Side-chain changes in a minibinder against a Vibrio DUF732 protein

The target was a DUF732 domain-containing protein from Vibrio: MKKSVTFRLIALALTLFTGTQAMALTVNPPPTTETFIQQARCGGYAAFLAKEANIPQYQDRMFKHIEQAAMTTLALNPDLTEGEAVVTAASEAARQLGWEQANAFHSGNMQTHQKMIMSQYIEQCS

The starting design was a 66-residue minibinder: MSAEARREMRELLREHVDAILYLGGLTPEQQKEVARRIREIAEKFGVTESEAVSDFMEIFSAIMSQ

Here is the predicted structure of the unmutated complex.
């Protein structure tokens, strides 16, 4: 009785269905190519911040984003092995890192580019 | 994984580092080859593929963060 009242107060957040499974299953974004690209991009941004801005805390964030991208890869291509999915996601994140390194060199101002990537990361990847 | 297994994983990553960082990433064929090598390392050292993949990710992340 009292617990069912509590769940009803959150009912709009759980219109998908009721119960503890919704809370424990805070759903990952839908497994689309766009979701994969965003997750891998966030991995690349975190890699850039860890490597070029020398902020080692972003190494763990890169790891998490690549894992998320690998899970999206598996959802999109269920016949892949775990290794294939992880390598696919890691490769895409590294490609983004290389792109940002090139953009930083072309800008001629590494610090300004690093601040821009930090801002984009906070806005898009947090 | 053992220090020997991690050393082999690190060498695998170094064999592909230029493609990963500077040549637009790995081709699909290269991705399959790297994944095959991870399984070989897992089999050689008697660990699960999931454990080997986790160690690959730790080493990859360290390389990308240097």
């Amino acid at each position: 009785m009292k617990k069912s009242v509590t769940f009803r107060l959150i009912a709009l957040a759980l219109t998908l269905f009721t119960g503890t499974q919704a809370m424990a299953l805070t759903v990952n974004p839908p497994p689309t190519t766009e979701t994969f690209i965003q997750q891998a991009r966030c991995g690349g941004y975190a890699a850039f911040l860890a490597k070029e801005a020398n902020i080692p805390q972003y190494q763990d964030r890169m790891f998490k984003h690549i894992e998320q991208a690998a899970m999206t890869t598996l959802a999109l291509n269920p016949d892949l092995t775990e290794g294939e999915a992880v390598v696919t996601a890691a490769s895409e994140a590294a490609r983004q890192l290389g792109w940002e390194q090139a953009n930083a060199f072309h800008s001629g101002n590494m610090q300004t580019h690093q601040k821009m990537i930090m801002s984009q990361y906070i806005e898009q990847c947090s | 994984m053992s220090a020997e297994a991690r050393r082999e994983m690190r060498e695998l990553l170094r064999e592909h580092v230029d493609a990963i960082l500077y040549l637009g990433g790995l081709t699909p064929e290269q991705q399959k080859e790297v994944a095959r090598r991870i399984r070989e390392i897992a089999e050689k050292f008697g660990v699960t593929e999931s454990e080997a993949v986790s160690d690959f990710m730790e080493i990859f992340s360290a390389i990308m963060s240097q």

The site was largely helical, with a nonpolar surface formed by target Met62, Phe63, Ile66, Val86, Val87, Ala90 and Ala94, and acidic groups at Glu67, Glu82 and Glu84. The binder met it mainly through helix 3, helped by helix 2 and a loop. All structures and binding outcomes here were computed, and none was tested by experiment.

The first design combined S54E and S65V in helix 3. Binder Ser54 had no steady partner, while Ser65 lay against target Gln59. Following these changes, predicted binding was enhanced, and the design became the current lead. Val65 met target Ala50, Gln59 and Met62, whereas Glu54 only grazed the target's N-terminal segment. The added nonpolar surface of valine probably helped, although neither change was tested alone.

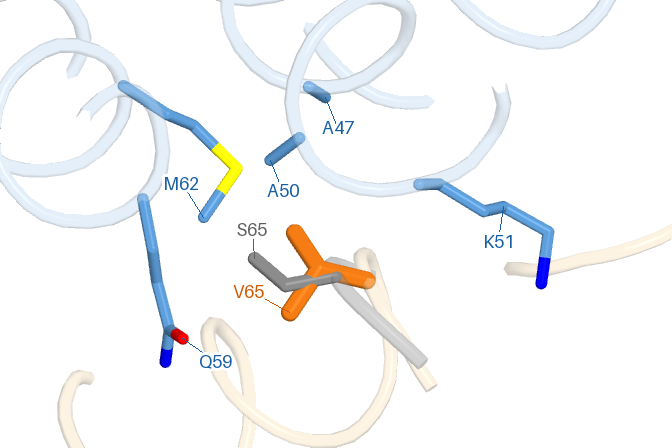
S65V near target Ala50, Gln59 and Met62, with the old side chain gray, the new one orange and target residues blue. These views use one predicted model apiece and draw its polar contacts as dashes; the text counts only contacts that most of the models share.

The next design added M57I and Q66M. Binder Met57, in helix 3, rested against target Phe63, Ile66 and Val86, and the backbone of the terminal Gln66 hydrogen-bonded to target Lys51. With these swapped in, the protein ended up a stronger predicted binder, and both were carried forward. Ile57 kept methionine's partners and also reached target Glu67, while Met66 only brushed Lys51. A branched, less flexible side chain may have fitted the patch around Phe63 better.

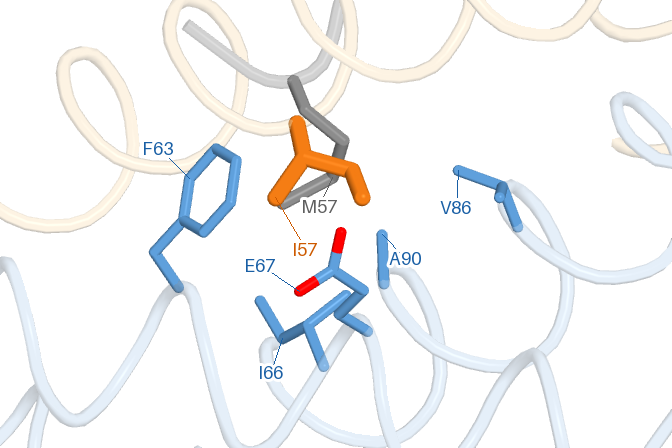
M57I among target Phe63, Ile66, Glu67 and Val86.

I57M was then paired with M64V. Binder Ile57 occupied the Phe63 patch, and Met64, further along helix 3, spanned target Met62, Ala93, Ala94 and Leu97. This variant's modelled grip was looser than the current lead's. Met57 gave up target Glu67, and Val64 retained only Met62. Valine was probably too short to span that surface, though the reversion at 57 may have shared the blame.

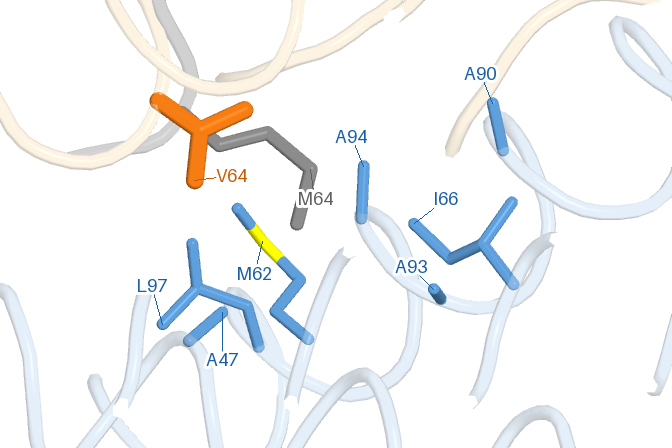
M64V beside target Met62, Ala93, Ala94 and Leu97.

Another design joined I57M, at the Phe63 patch, to I59V, at a helix 3 position with no steady target partner. Relative to the current lead, predicted binding deteriorated. Val59 also stayed clear of the target, while Met57 again lacked the contact with target Glu67, making the loss of Ile57 the likelier cause.

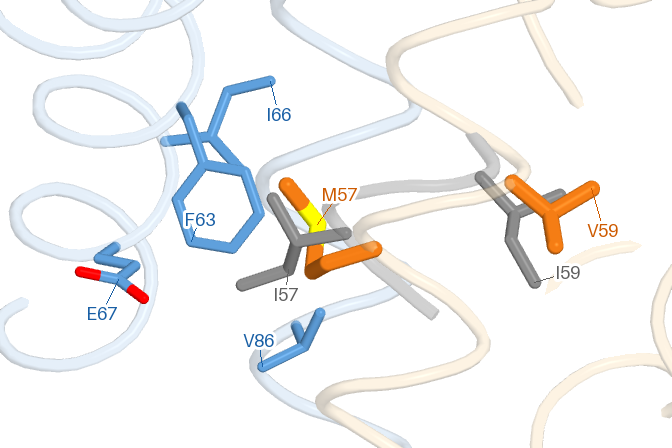
I57M and I59V, with target Phe63, Ile66, Glu67 and Val86.

R10K in helix 1 and D55V in helix 3 replaced two binder residues that made no lasting contact with the target. Following these changes, computed binding was essentially unaltered, and neither was kept. The new side chains did not engage the target either, which probably explains why even removing a charge mattered little.

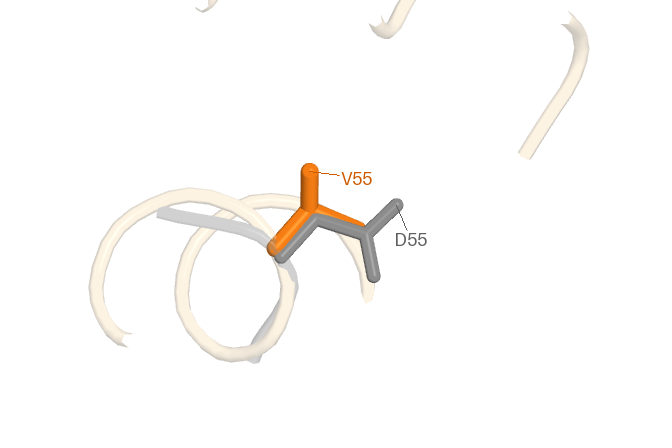
D55V, with the old binder laid onto the new pose and no target residue near enough to draw.

I57M next appeared with S61V. Binder Ile57 sat in the Phe63 patch, and Ser61, one helical turn away, touched target Met62. With this pair swapped in, the design ended up a weaker predicted binder. Val61 reached target Gln59, Met62 and Phe63, but binder Phe60 lost target Ala94 and binder Met64 lost target Ala93. Wider contact at 61 apparently did not offset these shifts and the return of methionine.

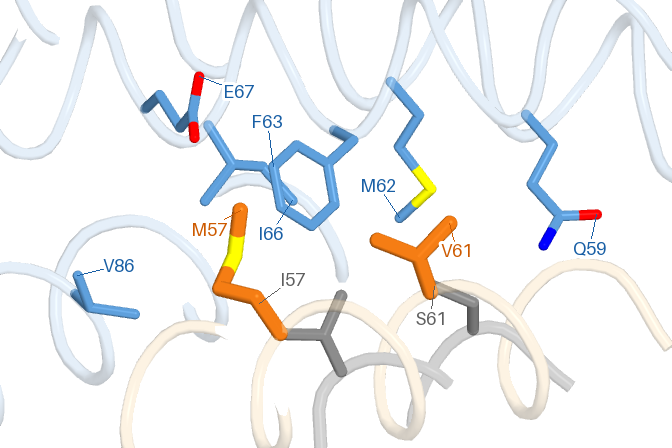
I57M and S61V near target Gln59, Met62, Phe63 and Ile66.

R39T and F60S altered two helices. Binder Arg39, in helix 2, leaned on target Thr81, and Phe60, in helix 3, covered target Ala90 and Ala94. The variant's predicted grip was far looser than the current lead's. It could not be placed reliably on the target, so its contacts were unknown. Small alanines leave room for a large ring, and serine plausibly left that space empty, but R39T may also have contributed.

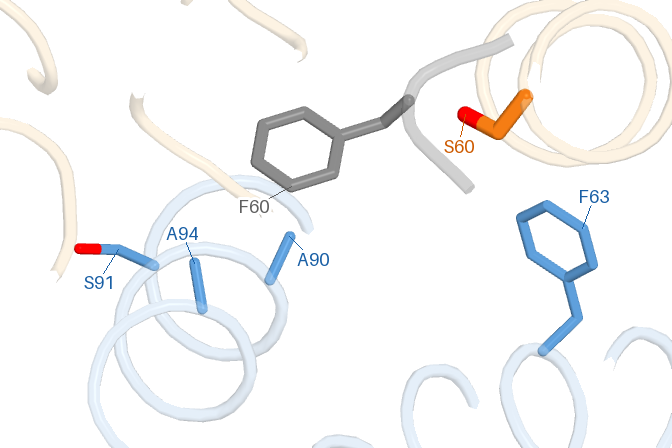
F60S with target Phe63, Ala90, Ser91 and Ala94.

E54P and I57V came next. Binder Glu54 lay close to the like charge of target Glu67, which Ile57 touched along with Phe63, Ile66 and Val86. Relative to the current lead, predicted binding persisted about unchanged, and the lead was retained. Pro54 met target Lys3, and Val57 kept Phe63 and Ile66. Valine shares isoleucine's branching, and relief of charge repulsion may have offset its shorter reach.

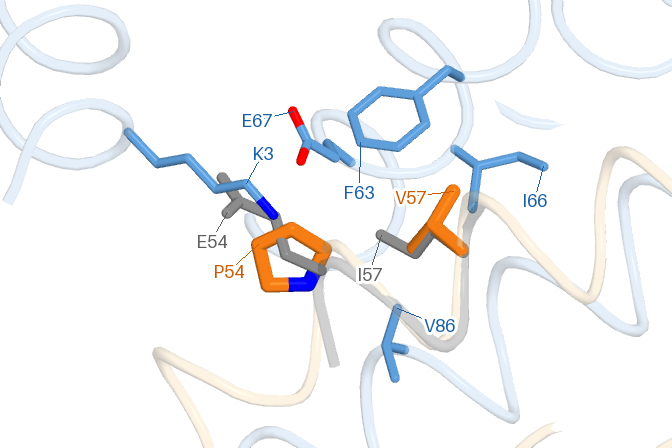
I57V and E54P with target Lys3, Phe63, Ile66 and Glu67.

Q31E and I57K introduced charges. Binder Gln31, in helix 2, lay against target Val87 and Ser91, while Ile57 filled the Phe63 patch. Following these changes, predicted binding was greatly reduced. Glu31 hydrogen-bonded to target Thr88 and Ser91, and Lys57 formed a salt bridge with target Glu67 but lost Ile66. The new polar bonds probably failed to repay the cost of stripping water from charged groups beside a nonpolar surface.

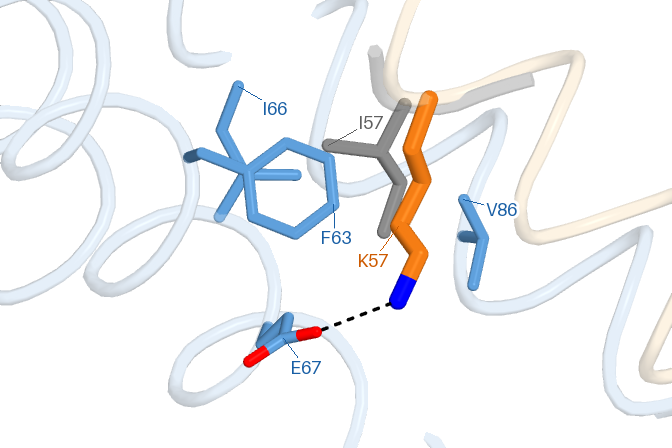
I57K among target Phe63, Ile66, Glu67 and Val86.

Q31R was combined with E49K. Binder Gln31 touched target Val87 and Ser91, while Glu49, in helix 3, rested against target Glu82 and hydrogen-bonded to Thr81 and the backbone of Gly83. With both swapped in, the design ended up a much weaker predicted binder. Arg31 gained a salt bridge to target Glu92, but Lys49 lost the hydrogen bonds and scarcely reached Glu82. Lysine cannot accept hydrogen bonds as glutamate does, which may explain part of the loss.

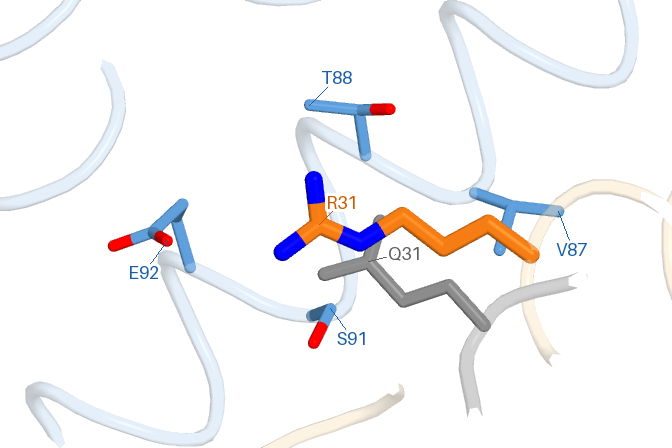
Q31R beside target Val87, Thr88, Ser91 and Glu92.

L23N and I57M changed a binder loop leucine with no steady partner and the isoleucine in the Phe63 patch. This variant's computed grip was looser than the current lead's. Asn23 found no partner either, and Met57 once more lacked target Glu67. A second decline with the companion change off the interface strengthened the inference that isoleucine suited position 57 better.

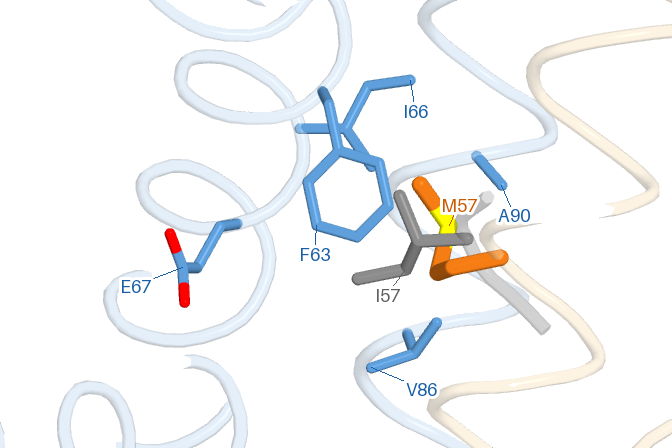
I57M with target Phe63, Ile66, Glu67, Val86 and Ala90.

S50A and S61W replaced two helix 3 serines. Binder Ser50 hydrogen-bonded to target Glu82 through both side chain and backbone, and Ser61 touched target Met62. Relative to the current lead, predicted binding deteriorated sharply, and no dependable bound arrangement emerged. Losing the hydroxyl at 50, crowding the interface with tryptophan, or both could have been responsible.

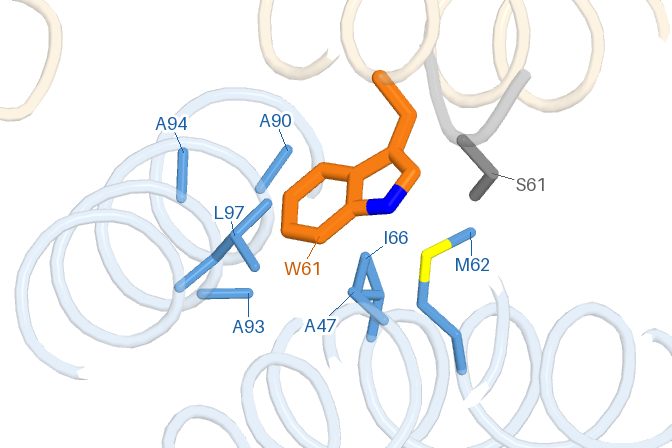
S61W with target Met62, Ile66, Ala90 and Ala94.

A35S and F56S made two nonpolar positions polar. Binder Ala35, in helix 2, touched target Glu84, and Phe56, in helix 3, covered target Val86 and Val87. Following these changes, modelled binding was greatly reduced. Ser35 met target Gly83 and Glu84, but Ser56 only skimmed Val86, and binder Phe60 lost target Ala94. Removing nonpolar cover from the valines seemed the likelier cause.

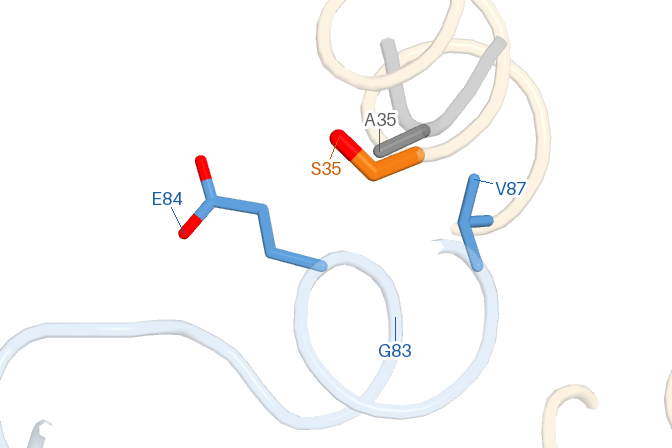
A35S beside target Gly83, Glu84 and Val87.

F56L and E58L placed leucines in helix 3, where Phe56 had covered those same valines and Glu58 had touched target Phe63. With these swapped in, the design was predicted to bind much like the current lead, which stayed in place. Leu56 made only glancing contact with target Val86, Leu58 kept Phe63, and binder Arg39 gained a salt bridge to target Glu84. Contacts at 56 did not explain why this design fared better than the serine one; retained nonpolar bulk or gains elsewhere may have compensated.

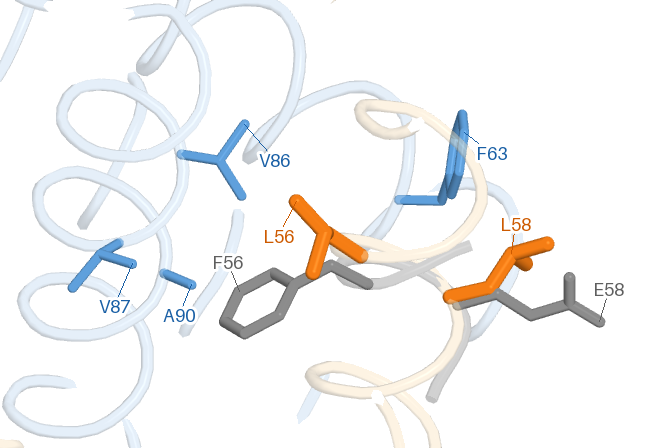
F56L and E58L with target Phe63, Val86 and Val87.

I57K and E58L changed neighbouring binder residues that both touched target Phe63. The variant's predicted grip was looser than the current lead's. Leu58 preserved its contact, while Lys57 again paired with target Glu67 and lost Ile66. Since E58L had been tolerated in the preceding design, a charge in the nonpolar patch was the more probable cause.

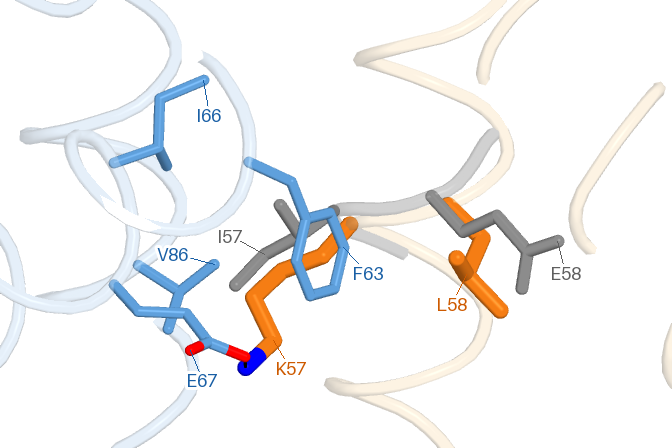
I57K and E58L near target Phe63, Ile66, Glu67 and Val86.

I57M was also tried with M64F. Binder Ile57 held the Phe63 patch, and Met64 lay across target Met62, Ala93, Ala94 and Leu97. Relative to the current lead, computed binding deteriorated severely. Met57 reached target Phe7 and Ala90 while losing Glu67, and Phe64 merely grazed target Lys51 and Leu97. The rigid ring apparently could not settle where flexible methionine had, probably compounding the cost of I57M.

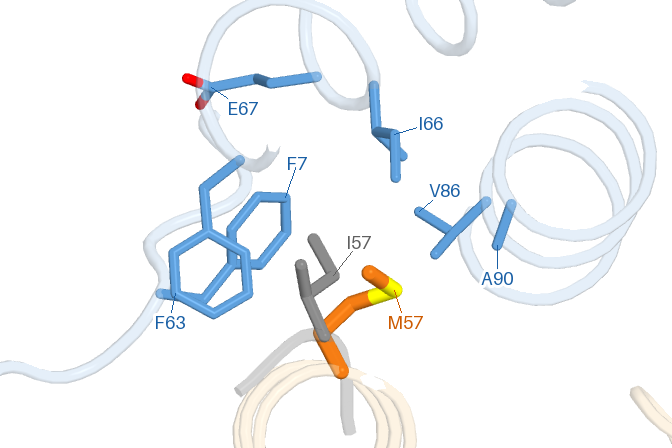
I57M among target Phe7, Phe63, Ile66, Val86 and Ala90.

G24E and E54G changed binder Gly24, a loop residue in faint contact with target Arg95, and Glu54, near target Glu67. Following these changes, predicted binding was reduced. Glu24 found no steady partner, Gly54 hardly reached target Phe63, and binder Leu26 no longer nestled against target Ser91. Removing glycine from a loop and placing it in a helix may have unsettled both, outweighing any relief of repulsion.

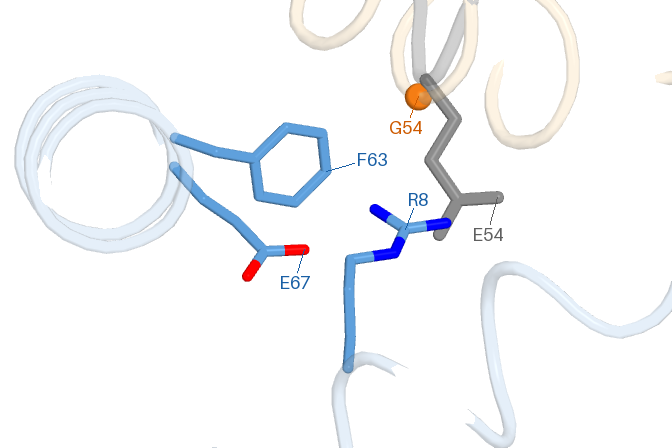
E54G with target Arg8, Phe63 and Glu67.

The best design overall was the second, which carried S54E, M57I, S65V and Q66M and was predicted to bind far better than the start: MSAEARREMRELLREHVDAILYLGGLTPEQQKEVARRIREIAEKFGVTESEAVEDFIEIFSAIMVM

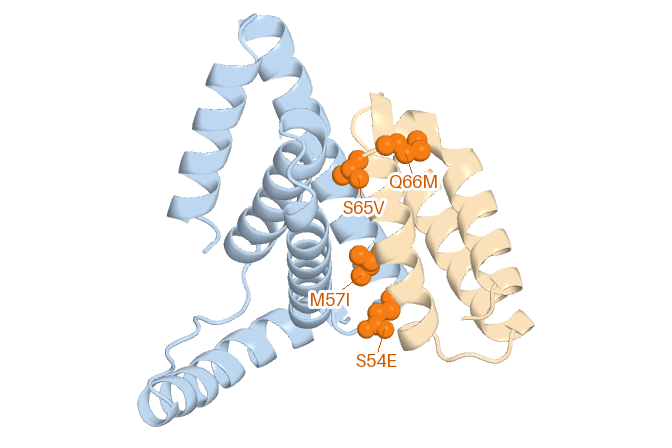
The final complex, with the target pale blue, the binder pale orange and side chains that differ from the start as orange spheres.

Against this target, the predictions favored a nonpolar face on binder helix 3. Position 57 suited a branched hydrophobic residue against target Phe63 and Ile66, with isoleucine in the best design and valine tolerated alongside E54P. Binder Phe60 covered target Ala90 and Ala94, flexible Met64 stretched from target Met62 to Leu97, and Val65 added contact with Met62. Position 56 appeared to need nonpolar bulk, and position 61 fared best as a small serine. At the polar edge, the favored arrangement kept binder Glu49 and Ser50 hydrogen-bonded to target Thr81 through Gly83, with neutral Gln31 and the loop residue Leu26 beside target Ser91.

Because the changes came in pairs, these individual preferences remained inferences. The predictions disfavored designs with methionine or lysine at binder position 57, a charge at 31, lysine at 49, serine at 56 or 60, valine or phenylalanine at 64, or glycine moved from the loop into helix 3. They also argued against giving up nonpolar fit or existing hydrogen bonds for a new salt bridge.